# Side-chain swaps in a minibinder against PaaJ

How can a small protein grip a surface where greasy side chains lie among charged groups and exposed backbone? Covering nonpolar surface is favorable, but a polar group buried along the way needs a partner to replace the water it loses. That is the problem at this site on phenylacetate-CoA oxygenase subunit PaaJ from Bacillales. Nothing here has been assayed: all structures and effects on binding are model predictions.

Target sequence: METQIKVEEVWETLKQVKDPELPTVSIVEMGMVKDVRCHGQAVEVEIIPTFVGCPALELIKKDVVQHLKALFPEEQIKVRFVLDIPWTSDRISEEGRENLKKMGIAPPPREYQAGQKWIVKCPYCHSPKTVMENLFGPTACRSILYCTKCKNPFEAIKPV

Starting binder, 94 residues: SELRRIKLFHRMMQIMSLVYAKVNGKVPDPQSFNYKDAEELVRSMPREEIYEIMKEAKAKYGYPYPVSEEEIYEILDEGLEVFREMMREFYERQ

Computed backbone of the complex, before any changes:
């Protein structure tokens, strides 16, 4: 009788899979894992890509497979990208938001509605006196801003 | 490598955004950024001017952009085609 691997163990393993565009944050913390289903020795992981057409998707798939090979035969690991549900920045967990702040990256506001002005507070001094310098940071999901109070540049995750 | 392609793509987006903002006098909103217009600006602008825009951006706010002439020209030489290829891949997945 084969030992059945519990879904919870798969979720714990997936917390070790980092977003290659935000390596301090896991794909679980980013809210990218929609569902995990186990069927005997097989597993299916559903992933919602961040921002349409994230260029790192193949890297994420490879990393998921590499981590799950410890639990399942490789040929029994399926990773599926879910394109019919848009990723929203509200999916970032509170743990993910705290990890972003620890790295000096302002997390996105919750419940942001299109057309609202995106006001970003400085992650260092908490001042709202910030200006956007560049729509894009080191990755597409980030922007570059400057705090006019404490005179520090910083990065922020765009609300979607 | 795929990681290298991803890094070039993001560097190209940063350059395109700065050039676009310089020409238009303001940083665009995320919803209104026109990637095609920005790419055309970068392709048509003398690379020395792009270099000066990057230097000015780093000097103004201190964000650590790559500002060596050699590095910027390397990004421009390779990054425009990487950007076009990855954008095509995005639209083909839709």
């Amino acid at each position: 009788m084969e030992t059945q691997i519990k879904v919870e163990e798969v979720w714990e393993t997936l917390k070790q899979v980092k977003d290659p565009e935000l390596p301090t944050v896991s794909i679980v913390e980013m809210g990218m894992v929609k569902d995990v289903r186990c069927h005997g020795q097989a597993v299916e992981v559903e992933i919602i890509p961040t921002f349409v057409g994230c260029p790192a998707l193949e890297l994420i798939k490879k990393d998921v497979v590499q981590h799950l090979k410890a639990l399942f035969p490789e040929e029994q690991i399926k990773v599926r990208f879910v394109l019919d549900i848009p990723w929203t920045s509200d999916r970032i967990s509170e743990e993910g938001r705290e990890n972003l702040k620890k790295m000096g990256i302002a997390p996105p506001p919750r419940e942001y509605q299109a057309g609202q002005k995106w006001i970003v507070k400085c992650p260092y001094c908490h001042s709202p006196k910030t200006v956007m310098e560049n729509l894009f940071g080191p990755t597409a999901c980030r922007s570059i801003l400057y705090c006019t109070k404490c005179k520090n540049p910083f990065e922020a995750i765009k609300p979607v | 490598s795929e990681l290298r392609r991803i890094k070039l793509f993001h560097r190209m987006m940063q350059i395109m955004s700065l050039v676009y903002a310089k020409v238009n006098g303001k940083v665009p909103d995320p919803q209104s950024f026109n990637y095609k217009d920005a790419e055309e600006l970068v392709r048509s602008m003398p690379r020395e001017e792009i270099y000066e825009i990057m230097k000015e951006a780093k000097a103004k706010y201190g964000y650590p952009y790559p500002v060596s002439e050699e590095e910027i020209y390397e990004i421009l030489d390779e990054g425009l085609e990487v950007f076009r290829e990855m954008m095509r891949e995005f639209y083909e997945r839709q």

Each variant is built on the best design so far and compared with it. Swaps are always in the binder.

1. E2Q+R93Y changes both ends of the chain. Glu2, in the first helix, grazes the target's Pro55, and Arg93 grazes its Gly53 and Cys54. Once this variant is adopted, the binder is predicted to bind more tightly. Gln2 packs against the target's Leu59, while Tyr93 finds no lasting contact. A neutral amide may sit more easily than a carboxylate beside leucine, though neither swap is tested alone. Both are carried forward.

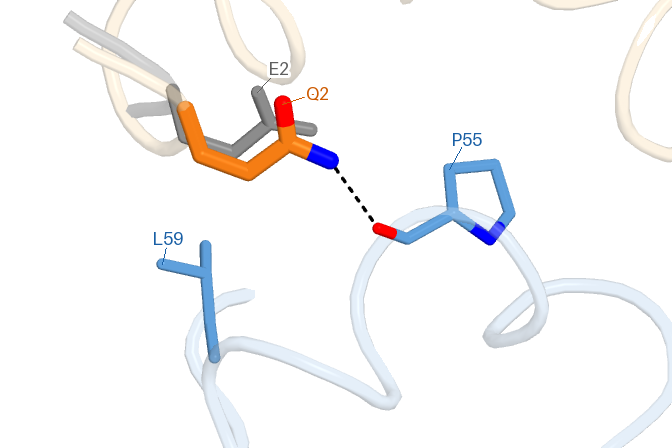
E2Q near the target's Pro55 and Leu59, with the old side chain gray, the new one orange and target residues blue. Here and below, any dashes link polar atoms that lie close in one sampled model; the text counts only contacts that most of the models share.

2. In V27I+Y65I, both positions lie in loops. Val27 rests on the target's Met132 and Glu133, while Tyr65 hydrogen-bonds to its Glu133 and Asn134 and packs against Ile144. The pair makes predicted binding weaker. Ile27 additionally reaches the target's Leu135, but Ile65 loses hold, and the binder's Tyr63 gives up its hydrogen bond to Glu155. The likely cost is at position 65, where isoleucine has neither tyrosine's reach nor its hydroxyl.

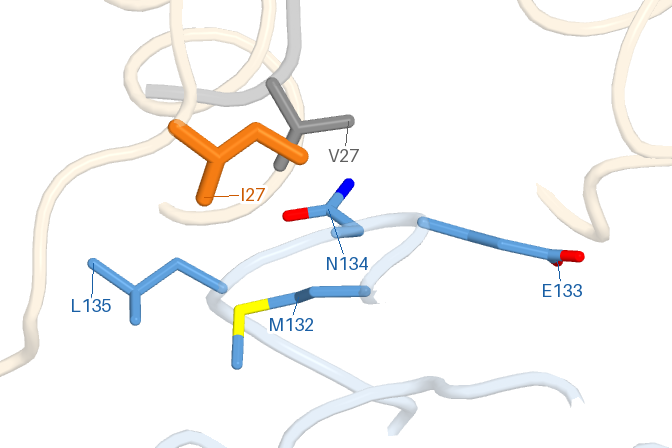
V27I beside the target's Met132, Glu133, Asn134 and Leu135.

3. Y63F+Y91M replaces two loop tyrosines. Tyr63 lies on the target's Ile144 and Pro153 and hydrogen-bonds to Glu155; Tyr91 now packs on its Phe51 and Pro55. The short version: binding is predicted to be much worse. Phe63 keeps the packing but cannot make the hydrogen bond, and Met91 has no stable contact. Either loss could be responsible.

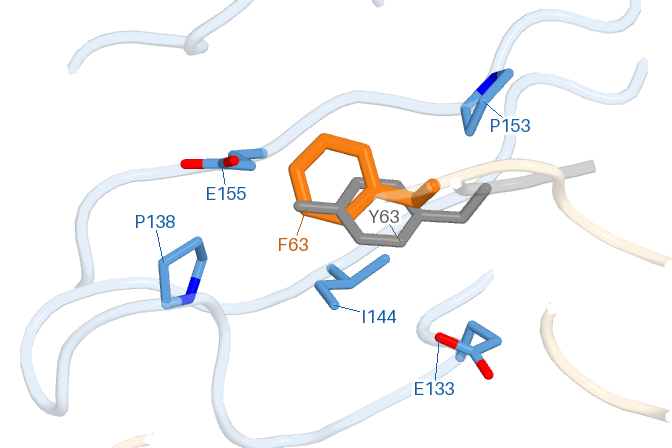
Y63F among the target's Ile144, Pro153 and Glu155.

4. P30V+F33D alters a loop in which Pro30 touches the target's Leu135 and Phe33 covers Leu135 and Phe136. Think of it as a large downgrade to predicted binding. The variant has no reliable placement on the target, so new contacts cannot be read. Aspartate plausibly brings an unpaired charge to a greasy patch, and losing proline may loosen the loop.

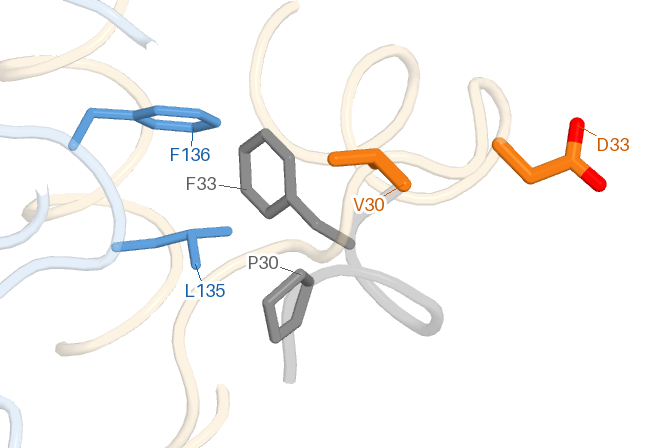
P30V+F33D, laid onto the earlier design's pose, by the target's Leu135 and Phe136.

5. G62I+Y65H+Y91K involves Gly62, which only brushes the target's Pro153, along with Tyr65 on its Glu133 and Asn134 and Tyr91 on its Phe51 and Pro55. With these swaps, the binder is expected to bind far more loosely. It shifts on the target, and none of the new residues holds a contact. Histidine can hydrogen-bond, but may be too short to stand in for Tyr65.

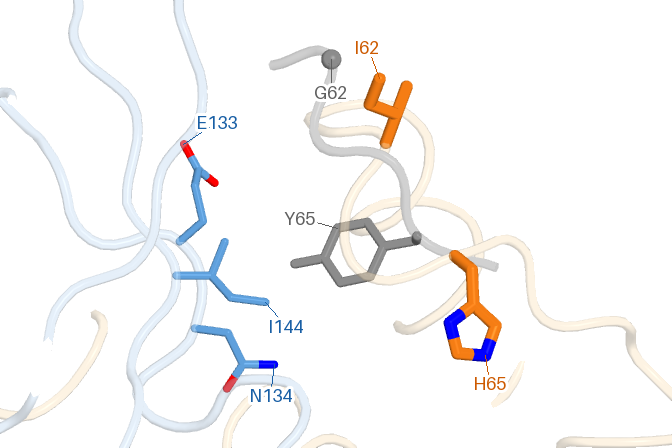
Y65H and G62I near the target's Glu133, Asn134 and Ile144.

6. H10Q+Y63M+Y65L replaces His10, which packs from the first helix onto the target's Pro138, Thr139 and Ala140, and the tyrosines that bond to its Glu155 and Glu133. This makes computed binding much weaker. No dependable bound arrangement emerges. Methionine and leucine offer those carboxylates no hydrogen-bond donor, a likely problem whatever Gln10 contributes.

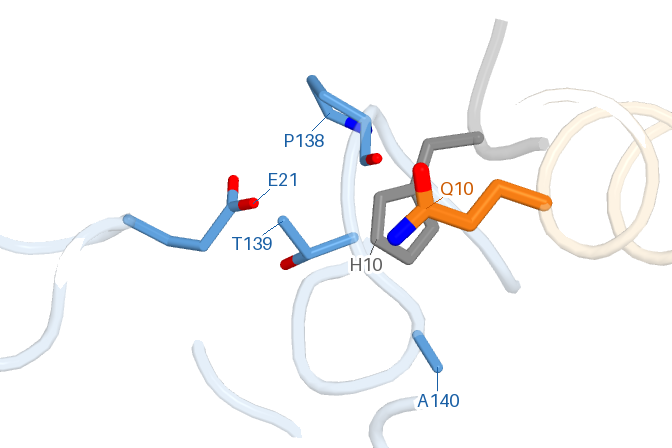
H10Q with the target's Glu21, Pro138, Thr139 and Ala140.

7. In I6L+Y35N+Y63F, Ile6 starts out against the target's Pro55, Ala56 and Leu59, Tyr35 in the second helix against its Phe136, and Tyr63 bonded to its Glu155. In short, expect far worse binding. Leu6 misses Leu59, Asn35 no longer holds Phe136, and Phe63 retains only Ile144. All three swaps thin the interface, so the cost may be shared.

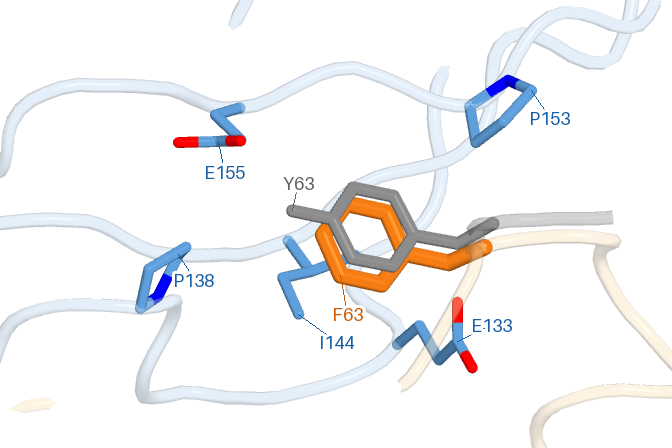
Y63F with the target's Pro138, Ile144, Pro153 and Glu155.

8. Q14L+F90Q trades polar for nonpolar and the reverse. Gln14 packs on the target's Phe136 and Gly137 and hydrogen-bonds to the Gly137 backbone; Phe90, in the fourth helix, covers its Cys54 and Pro55. The prediction is a steep downgrade. Leu14 loses the Gly137 bond and the Phe136 contact. Gln90 bonds to the target's Gly53 backbone but leaves Cys54 and Pro55, apparently too little to offset the losses.

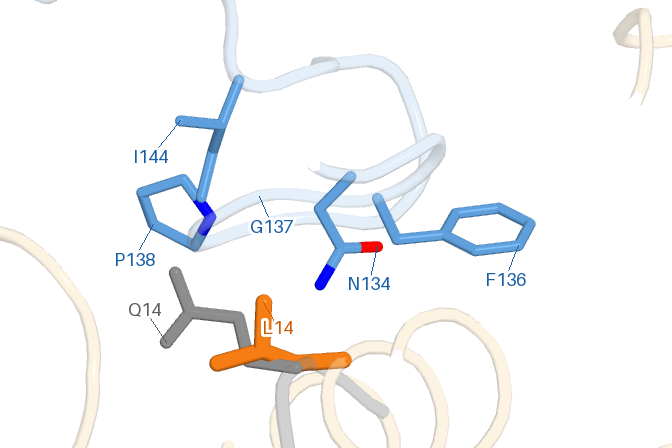
Q14L beside the target's Asn134, Phe136 and Gly137.

9. H10I+P30Y+Y91V changes separate patches: His10 on the target's Pro138 to Ala140, Pro30 on its Leu135, and Tyr91 on its Phe51 and Pro55. The resulting binder is predicted to hold the target far more loosely. Its position is too uncertain for contacts to explain why, although Tyr30 may be too bulky and Val91 too short.

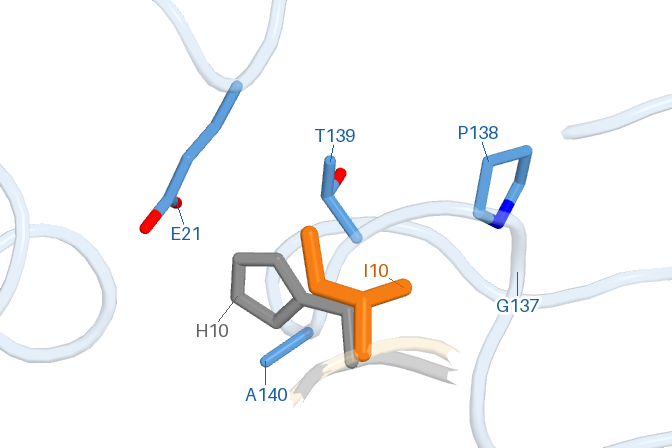
H10I, laid onto the earlier design's pose, near the target's Glu21, Pro138, Thr139 and Ala140.

10. V27P+P30Y+Y91F alters Val27 on the target's Met132 and Glu133, Pro30 on its Leu135, and Tyr91 on its Phe51 and Pro55. These swaps make modelled binding much weaker. Again there is no trustworthy bound structure. Moving a proline from position 30 to 27 could reshape the loop, so the result says little about the Tyr91 hydroxyl alone.

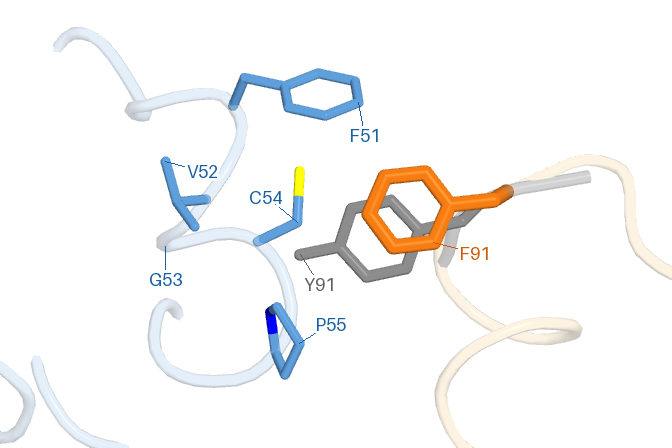
Y91F, laid onto the earlier design's pose, by the target's Phe51, Val52 and Pro55.

11. H10N+Q14E+Y63R replaces His10 and Gln14, which lie along the target's loop from Phe136 to Ala140, and Tyr63, the partner of its Glu155. The short version: likely worse binding, by the model's estimate. Asn10 hydrogen-bonds to the target's Glu21, and Arg63 forms a salt bridge with Glu133 but leaves Pro153 and Glu155. Glu14 keeps only the bond from its own backbone to the target's Asn134. The new polar pairs seem not to repay the lost packing and hydrogen bonds.

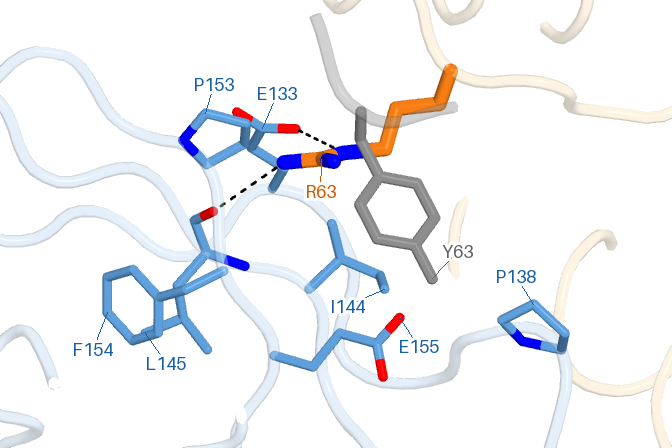
Y63R among the target's Glu133, Ile144, Pro153 and Glu155.

12. In Q14R+F33M, the outgoing residues are Gln14, bonded to the target's Gly137 backbone, and Phe33, on its Leu135 and Phe136. Think of this as a major downgrade in computed binding. Yet both new residues keep the old partners, and Arg14 adds a bond to the target's Pro138 backbone. The contacts do not explain the result, though confining two flexible side chains may carry a cost.

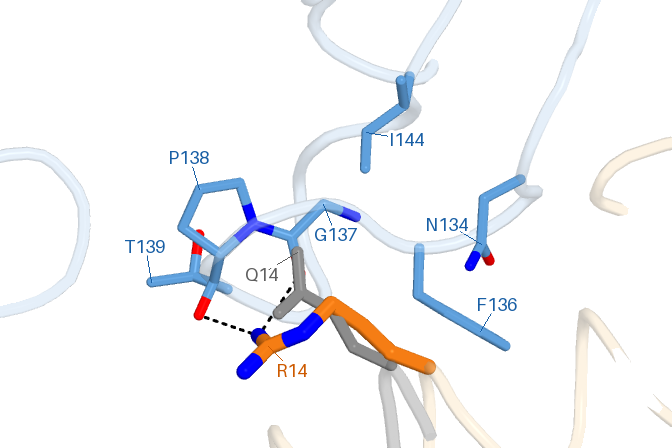
Q14R along the target's Asn134, Phe136, Gly137 and Pro138.

13. P28M+F90W enlarges Pro28, a loop residue just grazing the target's Leu135, and Phe90, which sits on its Cys54 and Pro55. With this pair, the binder is expected to bind more loosely. Met28 merely brushes the target's Met132, and Trp90 moves to Phe51. The larger ring may not fit where phenylalanine does.

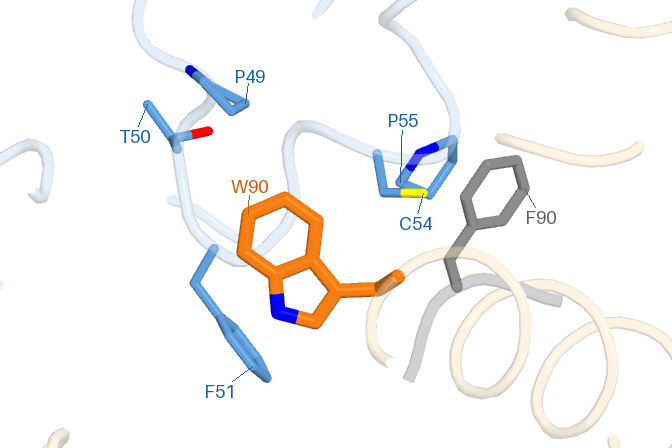
F90W near the target's Phe51, Cys54 and Pro55.

14. L3E+F33A changes Leu3, in marginal contact with the target's Leu59, and Phe33, packed on its Leu135 and Phe136. This makes predicted binding far weaker. The model cannot place the binder with confidence. Alanine probably leaves a gap where the ring was, and glutamate is an unlikely partner for Leu59.

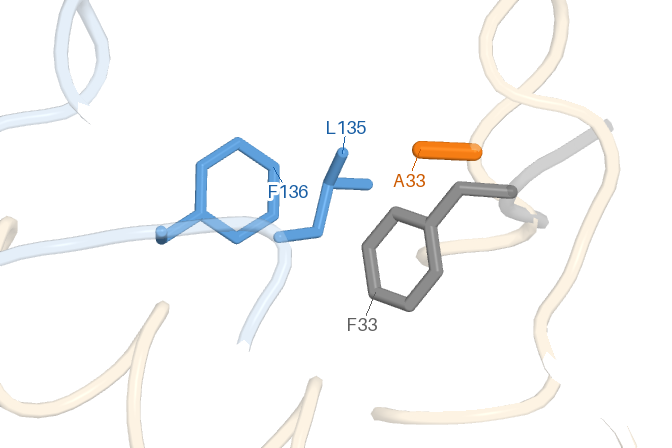
F33A, laid onto the earlier design's pose, by the target's Leu135 and Phe136.

15. Q14I+P28F+P30A removes the Gln14 amide that bonds to the target's Gly137, and both prolines near its Leu135. In brief, much worse binding is predicted. No convincing complex results. Every variant that replaces Pro30 shares this fate, suggesting that it shapes the loop, although it is never changed alone.

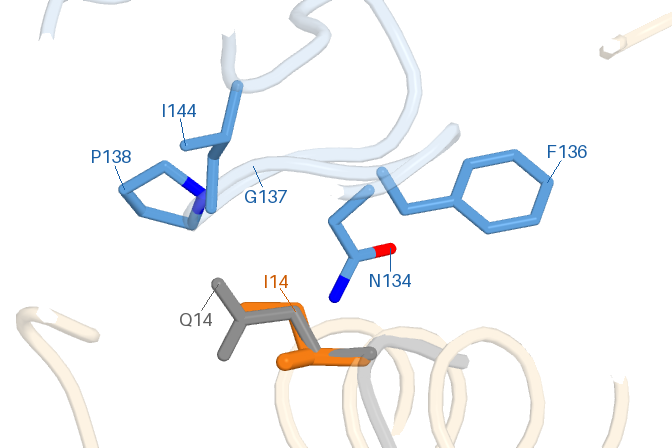
Q14I, laid onto the earlier design's pose, near the target's Asn134, Phe136 and Gly137.

16. L3V+Y35F+Y61F trims Leu3, at the edge of the target's Leu59, Tyr35 on its Phe136, and Tyr61, which packs from the third helix on its Glu133 and Tyr146. Think of it as an upgrade to predicted binding. Val3 now packs on Leu59, and both phenylalanines keep the earlier contacts. Neither lost hydroxyl had a hydrogen bond to the target, so removing them may ease burial, though no swap can be credited individually. All three are kept.

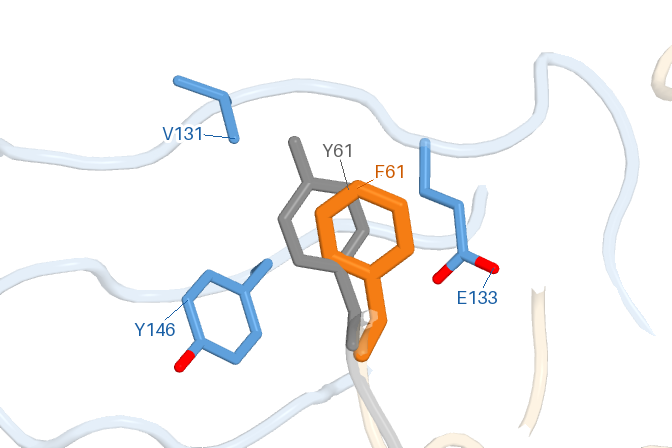
Y61F beside the target's Val131, Glu133 and Tyr146.

The best design overall is this last variant, carrying E2Q+L3V+Y35F+Y61F+R93Y. It is predicted to bind better than the starting design, with a confidently modelled interface.

Final binder: SQVRRIKLFHRMMQIMSLVYAKVNGKVPDPQSFNFKDAEELVRSMPREEIYEIMKEAKAKFGYPYPVSEEEIYEILDEGLEVFREMMREFYEYQ

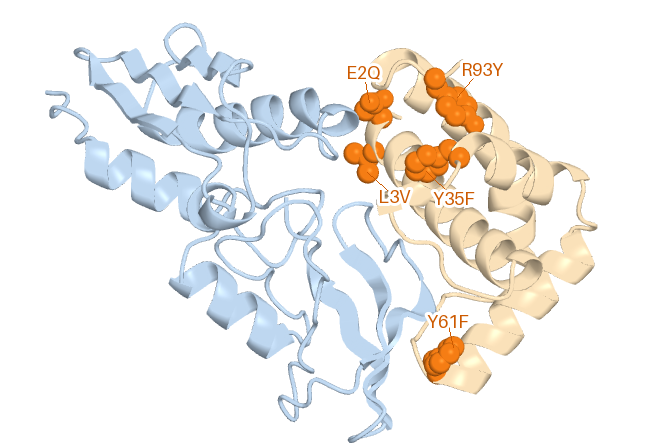
The whole final complex, with the target pale blue, the binder pale orange and side chains that differ from the start as orange spheres.

## What the predictions favor

Because swaps always come in groups, these preferences are inferences. The target's Leu135 and Phe136 favor nonpolar cover from the binder's Pro30, Phe33 and an aromatic ring at position 35. Its Pro55 and Leu59 region suits uncharged Gln2, compact Val3 and Ile6, and the rings of Phe90 and Tyr91.

The target's polar groups favor well-placed partners: binder His10 for Glu21, Gln14 for the Gly137 backbone, Tyr63 for Glu155, and Tyr65 for Glu133 and Asn134. Ser17, never varied, also bonds to Asn134. The predictions favor keeping tyrosine where its hydroxyl bonds to the target, as at 63, 65 and, in the final model, 91, and they accept phenylalanine where the ring only packs, as at 35 and 61.

They argue against replacing Pro30, putting small or charged residues on the nonpolar patches, and giving up a fitted ring to gain a salt bridge or extra bulk.